Side-chain replacements in a minibinder against a Pandoraea DUF4936 domain-containing protein

Target sequence: MDCYVYYRVSGAHADAARLAVTQLFALTATRFGVVGRLQRRADASSNDIANDSATWMERYDDVGPAFVPALAQMATECGVAALADGGRHVECFVDIPSSPHPCA

Starting binder sequence: NFSASENREIDRRAKVAFKFLAQMKEDGLSQLEDPEYLENYLMFFFDNLTGLTKEQKIAVFERAAKYFQESGDTVLAELLLKVAEKAKAQ

Structure prediction before any mutation:
């Protein structure tokens, strides 16, 4: 299961948020063996430009269902949750099965 | 010193640490290019290696440092060894 976490970060908080996510990724690596990736949305909305903000995405590949509630607790511990304007939005995905009738 | 199962866990944790720190460098986190910040960050990482004894955490860092030496990142390898040596002194 792959999990994606996205939220808005104000420009005034960007340096603090980056440090907090770097600490969050240390916890996911040390406690769960999960290596996170941090990305920013490539295109900015007119609202993002007007508010000096950006949409950030954390990516976590190949995780179990117990990771999601633990991630929320770790994000609070590191201060990321407090810096996510409008809250952290979590979406998790699984592979679509290739075929119900495989060739072999 | 360590049992076979302890060594397997230490190796697993060291490979995760190596992969994570290599990814962090590739992502170009400028705050962590400062050796003093990176050393403090590695101390935080060390303290958060849950489920391991102090001696096992030291071994994780020593093995991760060896992986970085083999890959040619001697600066990061030396910092990992520095943190391991500080932990031995406590």
């Amino acid at each position: 299961m792959d999990c994606y976490v996205y939220y808005r970060v104000s420009g005034a908080h960007a340096d603090a948020a980056r440090l907090a996510v770097t600490q969050l990724f240390a916890l996911t690596a040390t406690r769960f063996g999960v290596v996170g990736r941090l990305q920013r949305r490539a295109d900015a909305s007119s609202n993002d430009i007007a508010n000096d903000s950006a949409t950030w995405m954390e990516r976590y590949d190949d995780v179990g269902p117990a990771f999601v509630p633990a991630l929320a607790q770790m994000a609070t511990e590191c201060g990321v949750a407090a810096l996510a304007d409008g809250g952290r939005h979590v979406e998790c995905f699984v592979d679509i099965p290739s075929s119900p009738h495989p060739c072999a | 010193n360590f049992s076979a199962s302890e060594n397997r866990e230490i190796d697993r944790r060291a490979k995760v640490a190596f992969k994570f720190l290599a990814q962090m460098k590739e992502d170009g986190l400028s705050q962590l290019e400062d050796p003093e910040y990176l050393e403090n960050y590695l101390m935080f990482f060390f303290d958060n290696l849950t489920g391991l004894t102090k001696e096992q955490k030291i071994a994780v860092f020593e093995r991760a440092a060896k992986y970085f030496q083999e890959s040619g990142d001697t600066v990061l390898a030396e910092l990992l060894l520095k943190v391991a040596e500080k932990a031995k002194a406590q």

The site on the DUF4936 protein is a helix face running from R18 to R31, the following loop (G33, V35, G36) and a strand (R37, L38). The 90-residue binder meets it mainly through its first two helices. All structures and outcomes here are computed predictions, not laboratory measurements.

Replacements always refer to the binder. Each mutant is made from and compared with the parent, the best design up to that point.

F20I alters a first-helix residue that rests against target F25, A26, A29 and V35. Predicted binding is essentially unaffected, and the parent stays. I20 keeps only F25, while binder Q23 gains a hydrogen bond to the backbone of target G36. The ring's broad contact appears dispensable.

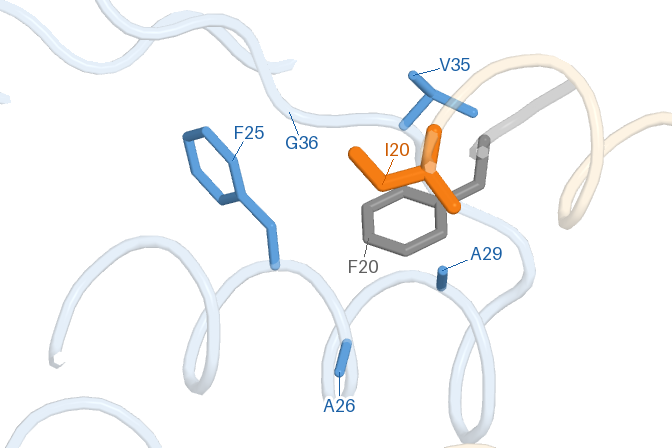
F20I near target F25, A26, A29, V35 and G36, with the old side chain gray, the new one orange and target residues blue. In every panel, a dashed line is a polar contact in that particular model; the discussion ignores those that don't recur across predictions.

N48M replaces a second-helix residue that touches target L27 and T30 and hydrogen-bonds to R31. From what the model says, it likely has no effect on binding, and it is not kept. M48 retains the L27 and T30 contacts and its backbone hydrogen bond to T30. The R31 bond and some packing elsewhere disappear, apparently at little net cost.

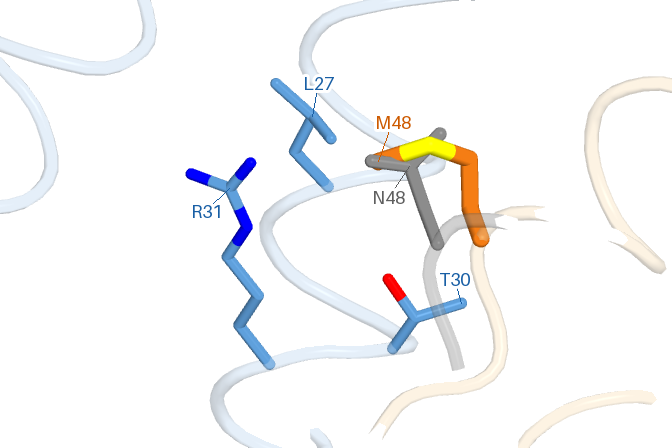
N48M beside target L27, T30 and R31.

In R13M/F45D, the original arginine hydrogen-bonds to the backbone of target T30, and the phenylalanine covers A26, A29 and T30. Predicted affinity goes down sharply. The model cannot place this mutant reliably. A carboxylate against two alanines is plausibly costly, though loss of the arginine may also matter.

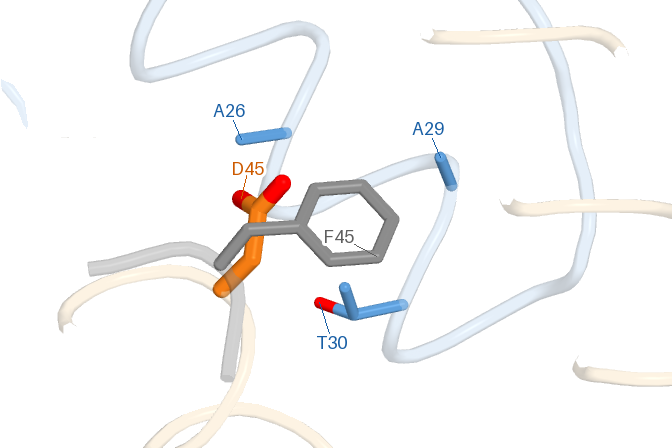
F45D beside target A26, A29 and T30.

F20Y/Q31R changes the ring lying on target F25, A26, A29 and V35, along with a loop glutamine that grazes target L19. Modelled binding suffers greatly, and no dependable arrangement of the complex emerges. The added hydroxyl may fit this nonpolar patch poorly, but its effect cannot be separated from that of the arginine.

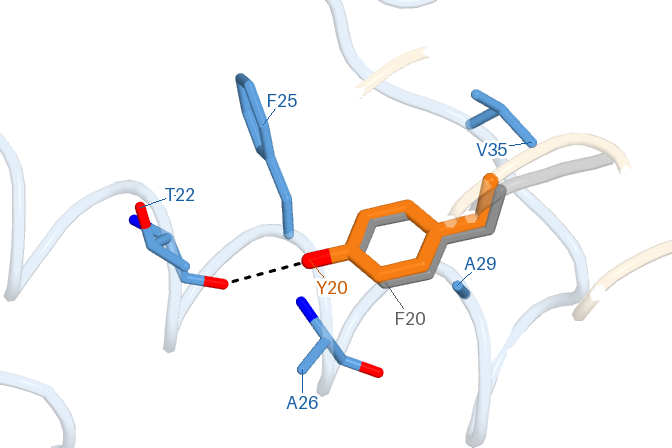
F20Y with target T22, F25, A26, A29 and V35.

F20I/L32R alters the same ring and a loop leucine at the edge of target T22. The model indicates that the pair likely diminishes binding. I20 touches target F25, A29 and V35, R32 forms a salt bridge with target D15, and binder L29 leaves target R18. Since F20I alone is neutral, L32R is the likelier cause, and its salt bridge may not repay a disturbed loop.

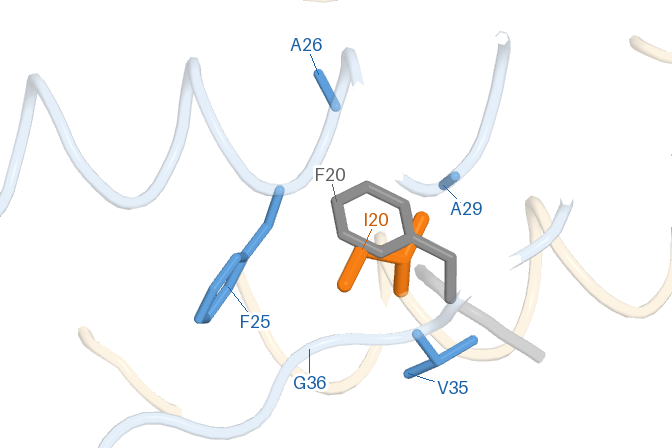
F20I with target F25, A26, A29, V35 and G36.

V16S/Q31L replaces a first-helix valine seated on target A29 and G33, and the glutamine near target L19. Expected affinity goes down, and the binder's placement becomes uncertain. Serine may cover these small residues less well than valine, although Q31L could contribute.

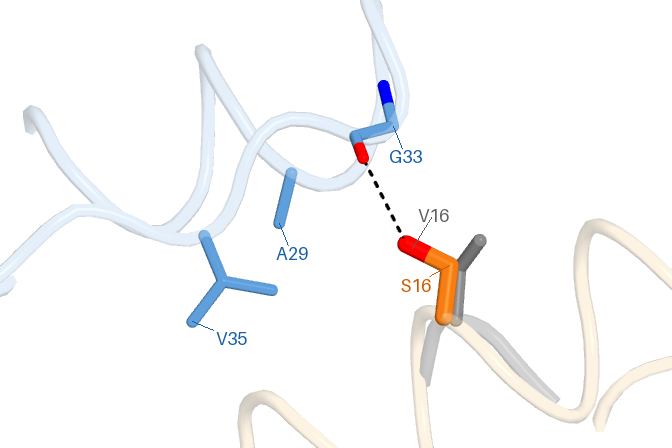
V16S near target A29, G33 and V35.

Q23L/L49R involves a first-helix glutamine that skims target V35 and R37, and a loop leucine against target T30. Predicted binding suffers severely. With no trustworthy model of the complex, the cause is unclear, though a charge may be unwelcome where leucine covered T30.

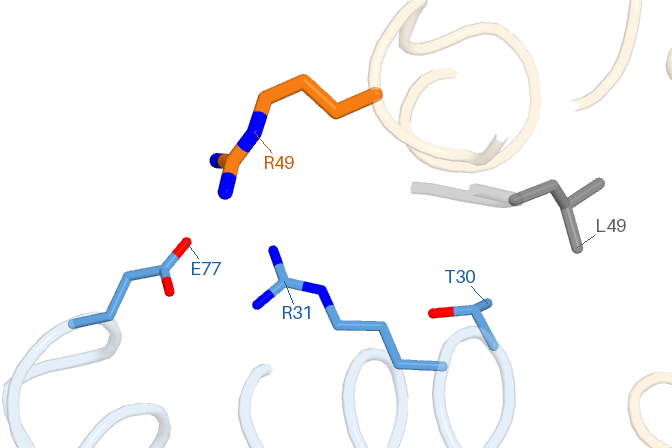
L49R, with the mutant laid onto the parent's pose, near target T30, R31 and E77.

E6D/E78R changes glutamates in the first and fourth helices, neither in lasting contact with the target. By the model's account, binding is likely unchanged, so the starting design remains the parent. The new side chains also stay clear of the target, which probably explains the indifference.

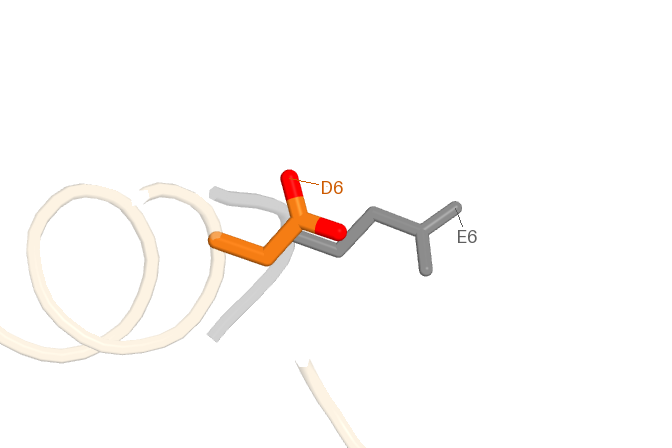
E6D, with no target residue close enough to draw.

Y41N/L79G replaces a second-helix tyrosine that touches target T22 and A26 and hydrogen-bonds to the T22 backbone, plus a fourth-helix leucine outside the interface. Predicted affinity goes up greatly, and this mutant becomes the parent. N41 touches only T22. Binder D27 gains a hydrogen bond to the backbone of target L38, while binder K19 and F20 release target V35. Removing the bulky tyrosine may let the binder settle toward the strand, but an indirect effect of L79G cannot be excluded.

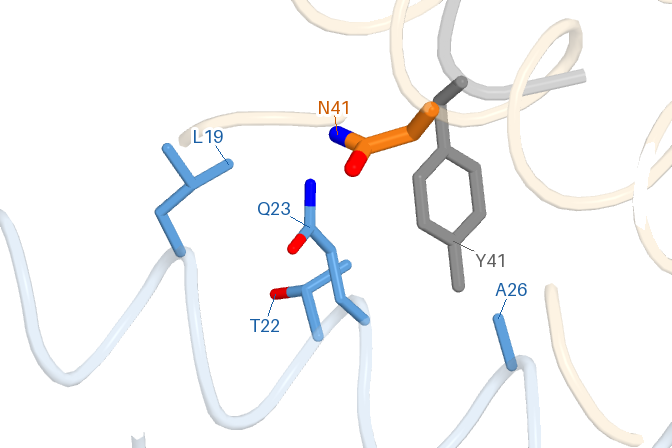
Y41N beside target L19, T22, Q23 and A26.

S71V alters a third-helix serine with no persistent target contact. Computed binding is about the same, and the replacement is dropped. Valine likewise finds no partner on the target.

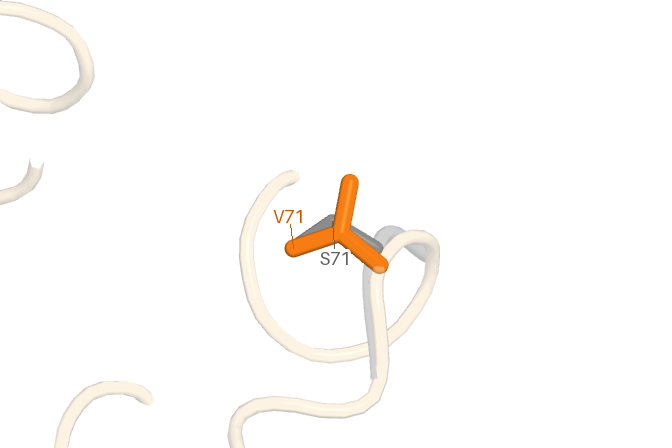
S71V, with no target residue within drawing range.

S30L/Y37W changes a loop serine that hydrogen-bonds to target R18 and a second-helix tyrosine without a regular target partner. According to the model, the pair likely enhances binding, and both replacements are carried forward. W37 reaches target L19, whereas L30 makes no lasting contact and binder F45 loses target A29. The larger indole plausibly earns the gain by covering a hydrophobic side chain, though neither replacement is tested alone.

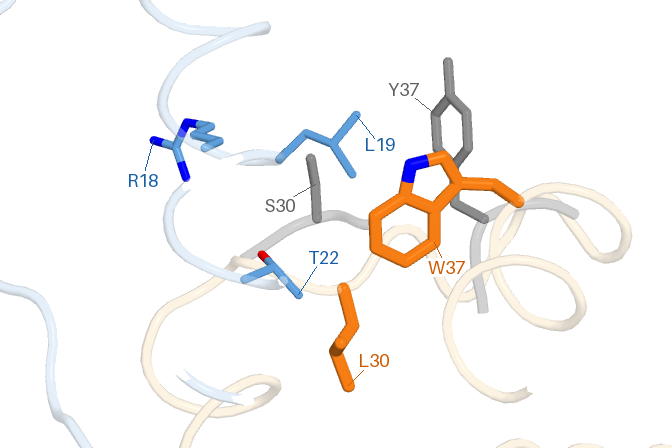
Y37W and S30L near target R18, L19 and T22.

F20P/F44Y alters two rings, the first now on target F25, A26 and A29, and the second on target Q23, A26 and L27. Modelled affinity falls steeply. Y44 keeps the same partners, P20 touches target A29 and V35, and binder V16 loses target G33. Proline probably distorts the first helix, although the tyrosine hydroxyl may carry its own cost.

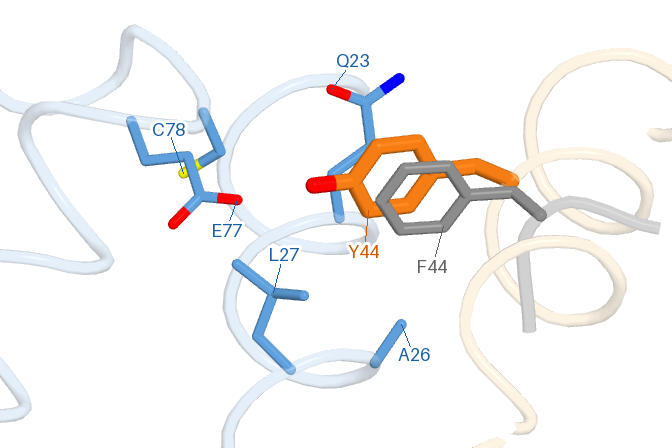
F44Y with target Q23, A26, L27, E77 and C78.

F20S, on its own, removes the ring from target F25, A26 and A29. Predicted binding improves, making this the new parent. S20 only brushes target F25, A29 and V35. Binder F45 regains target A29, while the backbone of binder G28 loses a hydrogen bond to target R18. A small residue may let its neighbors seat better, provided that, unlike proline, it preserves the helical hydrogen bonds.

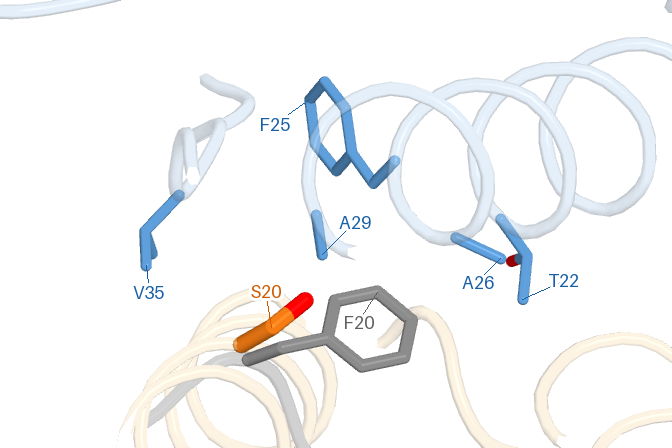
F20S near target T22, F25, A26, A29 and V35.

S20R/F45D replaces that lightly engaged serine and the ring over target A26, A29 and T30. The model points to much weaker binding. R20 lies along target F25, A26 and A29 and hydrogen-bonds to the backbone of T22 and F25. D45, however, scarcely reaches the target, and binder L49 loses target T30. Both mutants containing F45D fare badly, suggesting a need for nonpolar cover here, although neither isolates it.

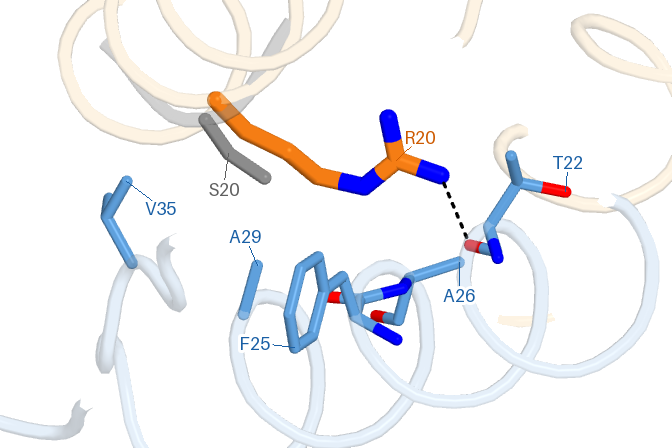
S20R with target T22, F25, A26, A29 and V35.

M24F/T50N changes a first-helix methionine against target F25 and a loop threonine marginally touching target T30. Under this pair, predicted affinity goes down. F24 contacts target T22 as well as F25, and N50 grazes target R31. These contacts do not explain the loss.

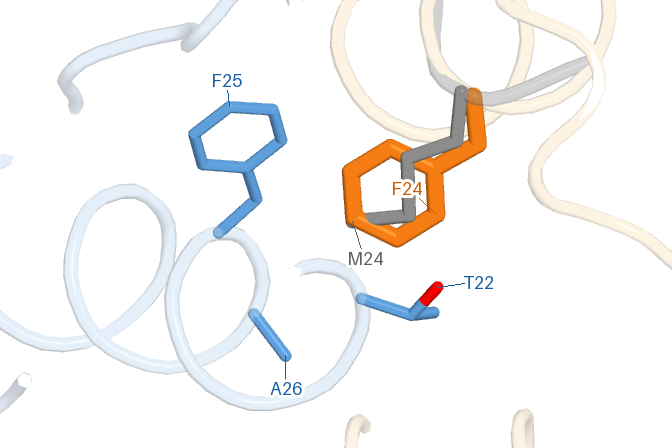
M24F beside target T22, F25 and A26.

F18V/S71V alters first- and third-helix residues that do not engage the target. Modelled binding is essentially unaffected, and the parent is retained. Neither valine joins the interface, consistent with the earlier S71V result.

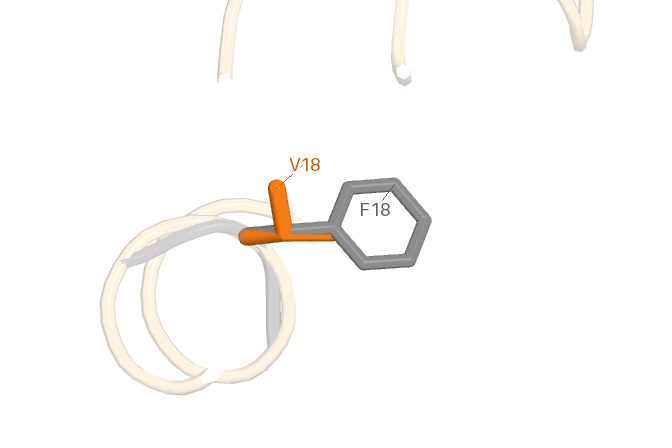
F18V, with no target residue near enough to show.

V16F/S20W replaces the valine on target A29 and G33 and the serine near target F25, A29 and V35. From what the model says, the pair likely diminishes binding greatly. F16 adds target V35, and W20 spreads over F25, A26, A29 and V35, with a hydrogen bond to the F25 backbone. Yet binder R13 loses its bond to target T30, and binder D27 and F45 lose target R37 and A29, respectively. The large rings may wedge the surfaces apart.

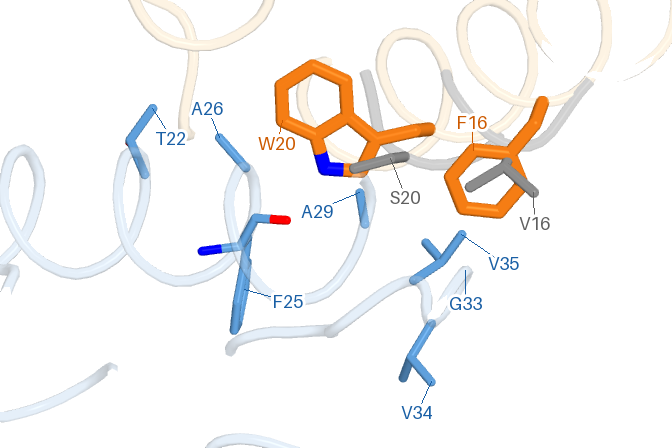
S20W and V16F with target T22, F25, A26, A29, G33, V34 and V35.

M24I exchanges the methionine on target F25 for a branched side chain. Expected affinity holds steady, and the parent stays. I24 keeps the F25 contact, suggesting that either aliphatic residue serves.

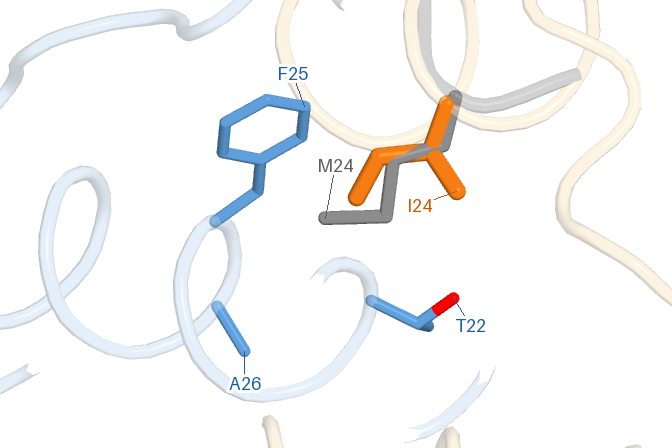
M24I beside target T22, F25 and A26.

The best design overall is F20S/S30L/Y37W/Y41N/L79G, which has a confidently modelled interface and is predicted to bind far better than the start.

Its sequence: NFSASENREIDRRAKVAFKSLAQMKEDGLLQLEDPEWLENNLMFFFDNLTGLTKEQKIAVFERAAKYFQESGDTVLAEGLLKVAEKAKAQ

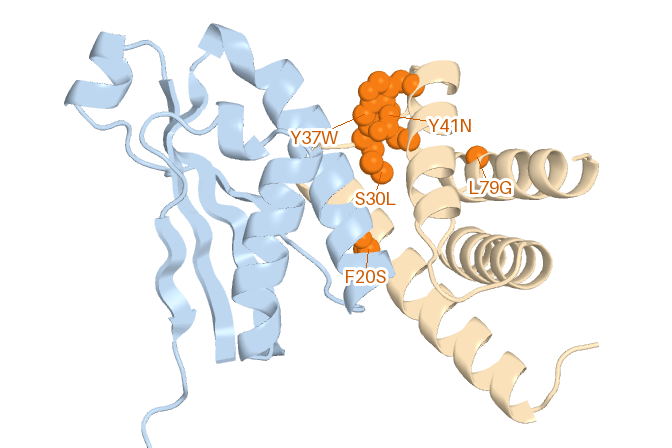
The whole final complex, with the target pale blue, the binder pale orange and side chains that differ from the start as orange spheres.

The predictions favor nonpolar cover along the target helix. Binder F44 and F45 lie over the stretch from target Q23 to T30, binder W37 covers target L19, and binder N48 and L49 meet target T30. Moderate aliphatic side chains suit binder position 16, against target A29 and G33, and position 24, against target F25, while binder L29 spans target R18, F25 and L38. Hydrogen bonds to the target backbone flank this surface, from binder R13 to T30 and from binder D27 to L38, with binder Q23 resting on target V35 and R37.

The predictions also favor a small residue such as serine at binder position 20 and, with less certain attribution, asparagine over tyrosine at 41. Judging mostly from paired replacements, they disfavor charge at binder positions 32, 45 and 49, proline in the first helix, and large rings at both 16 and 20. Additional contacts alone are a poor guide, since several mutants gain them and are still predicted to bind less well.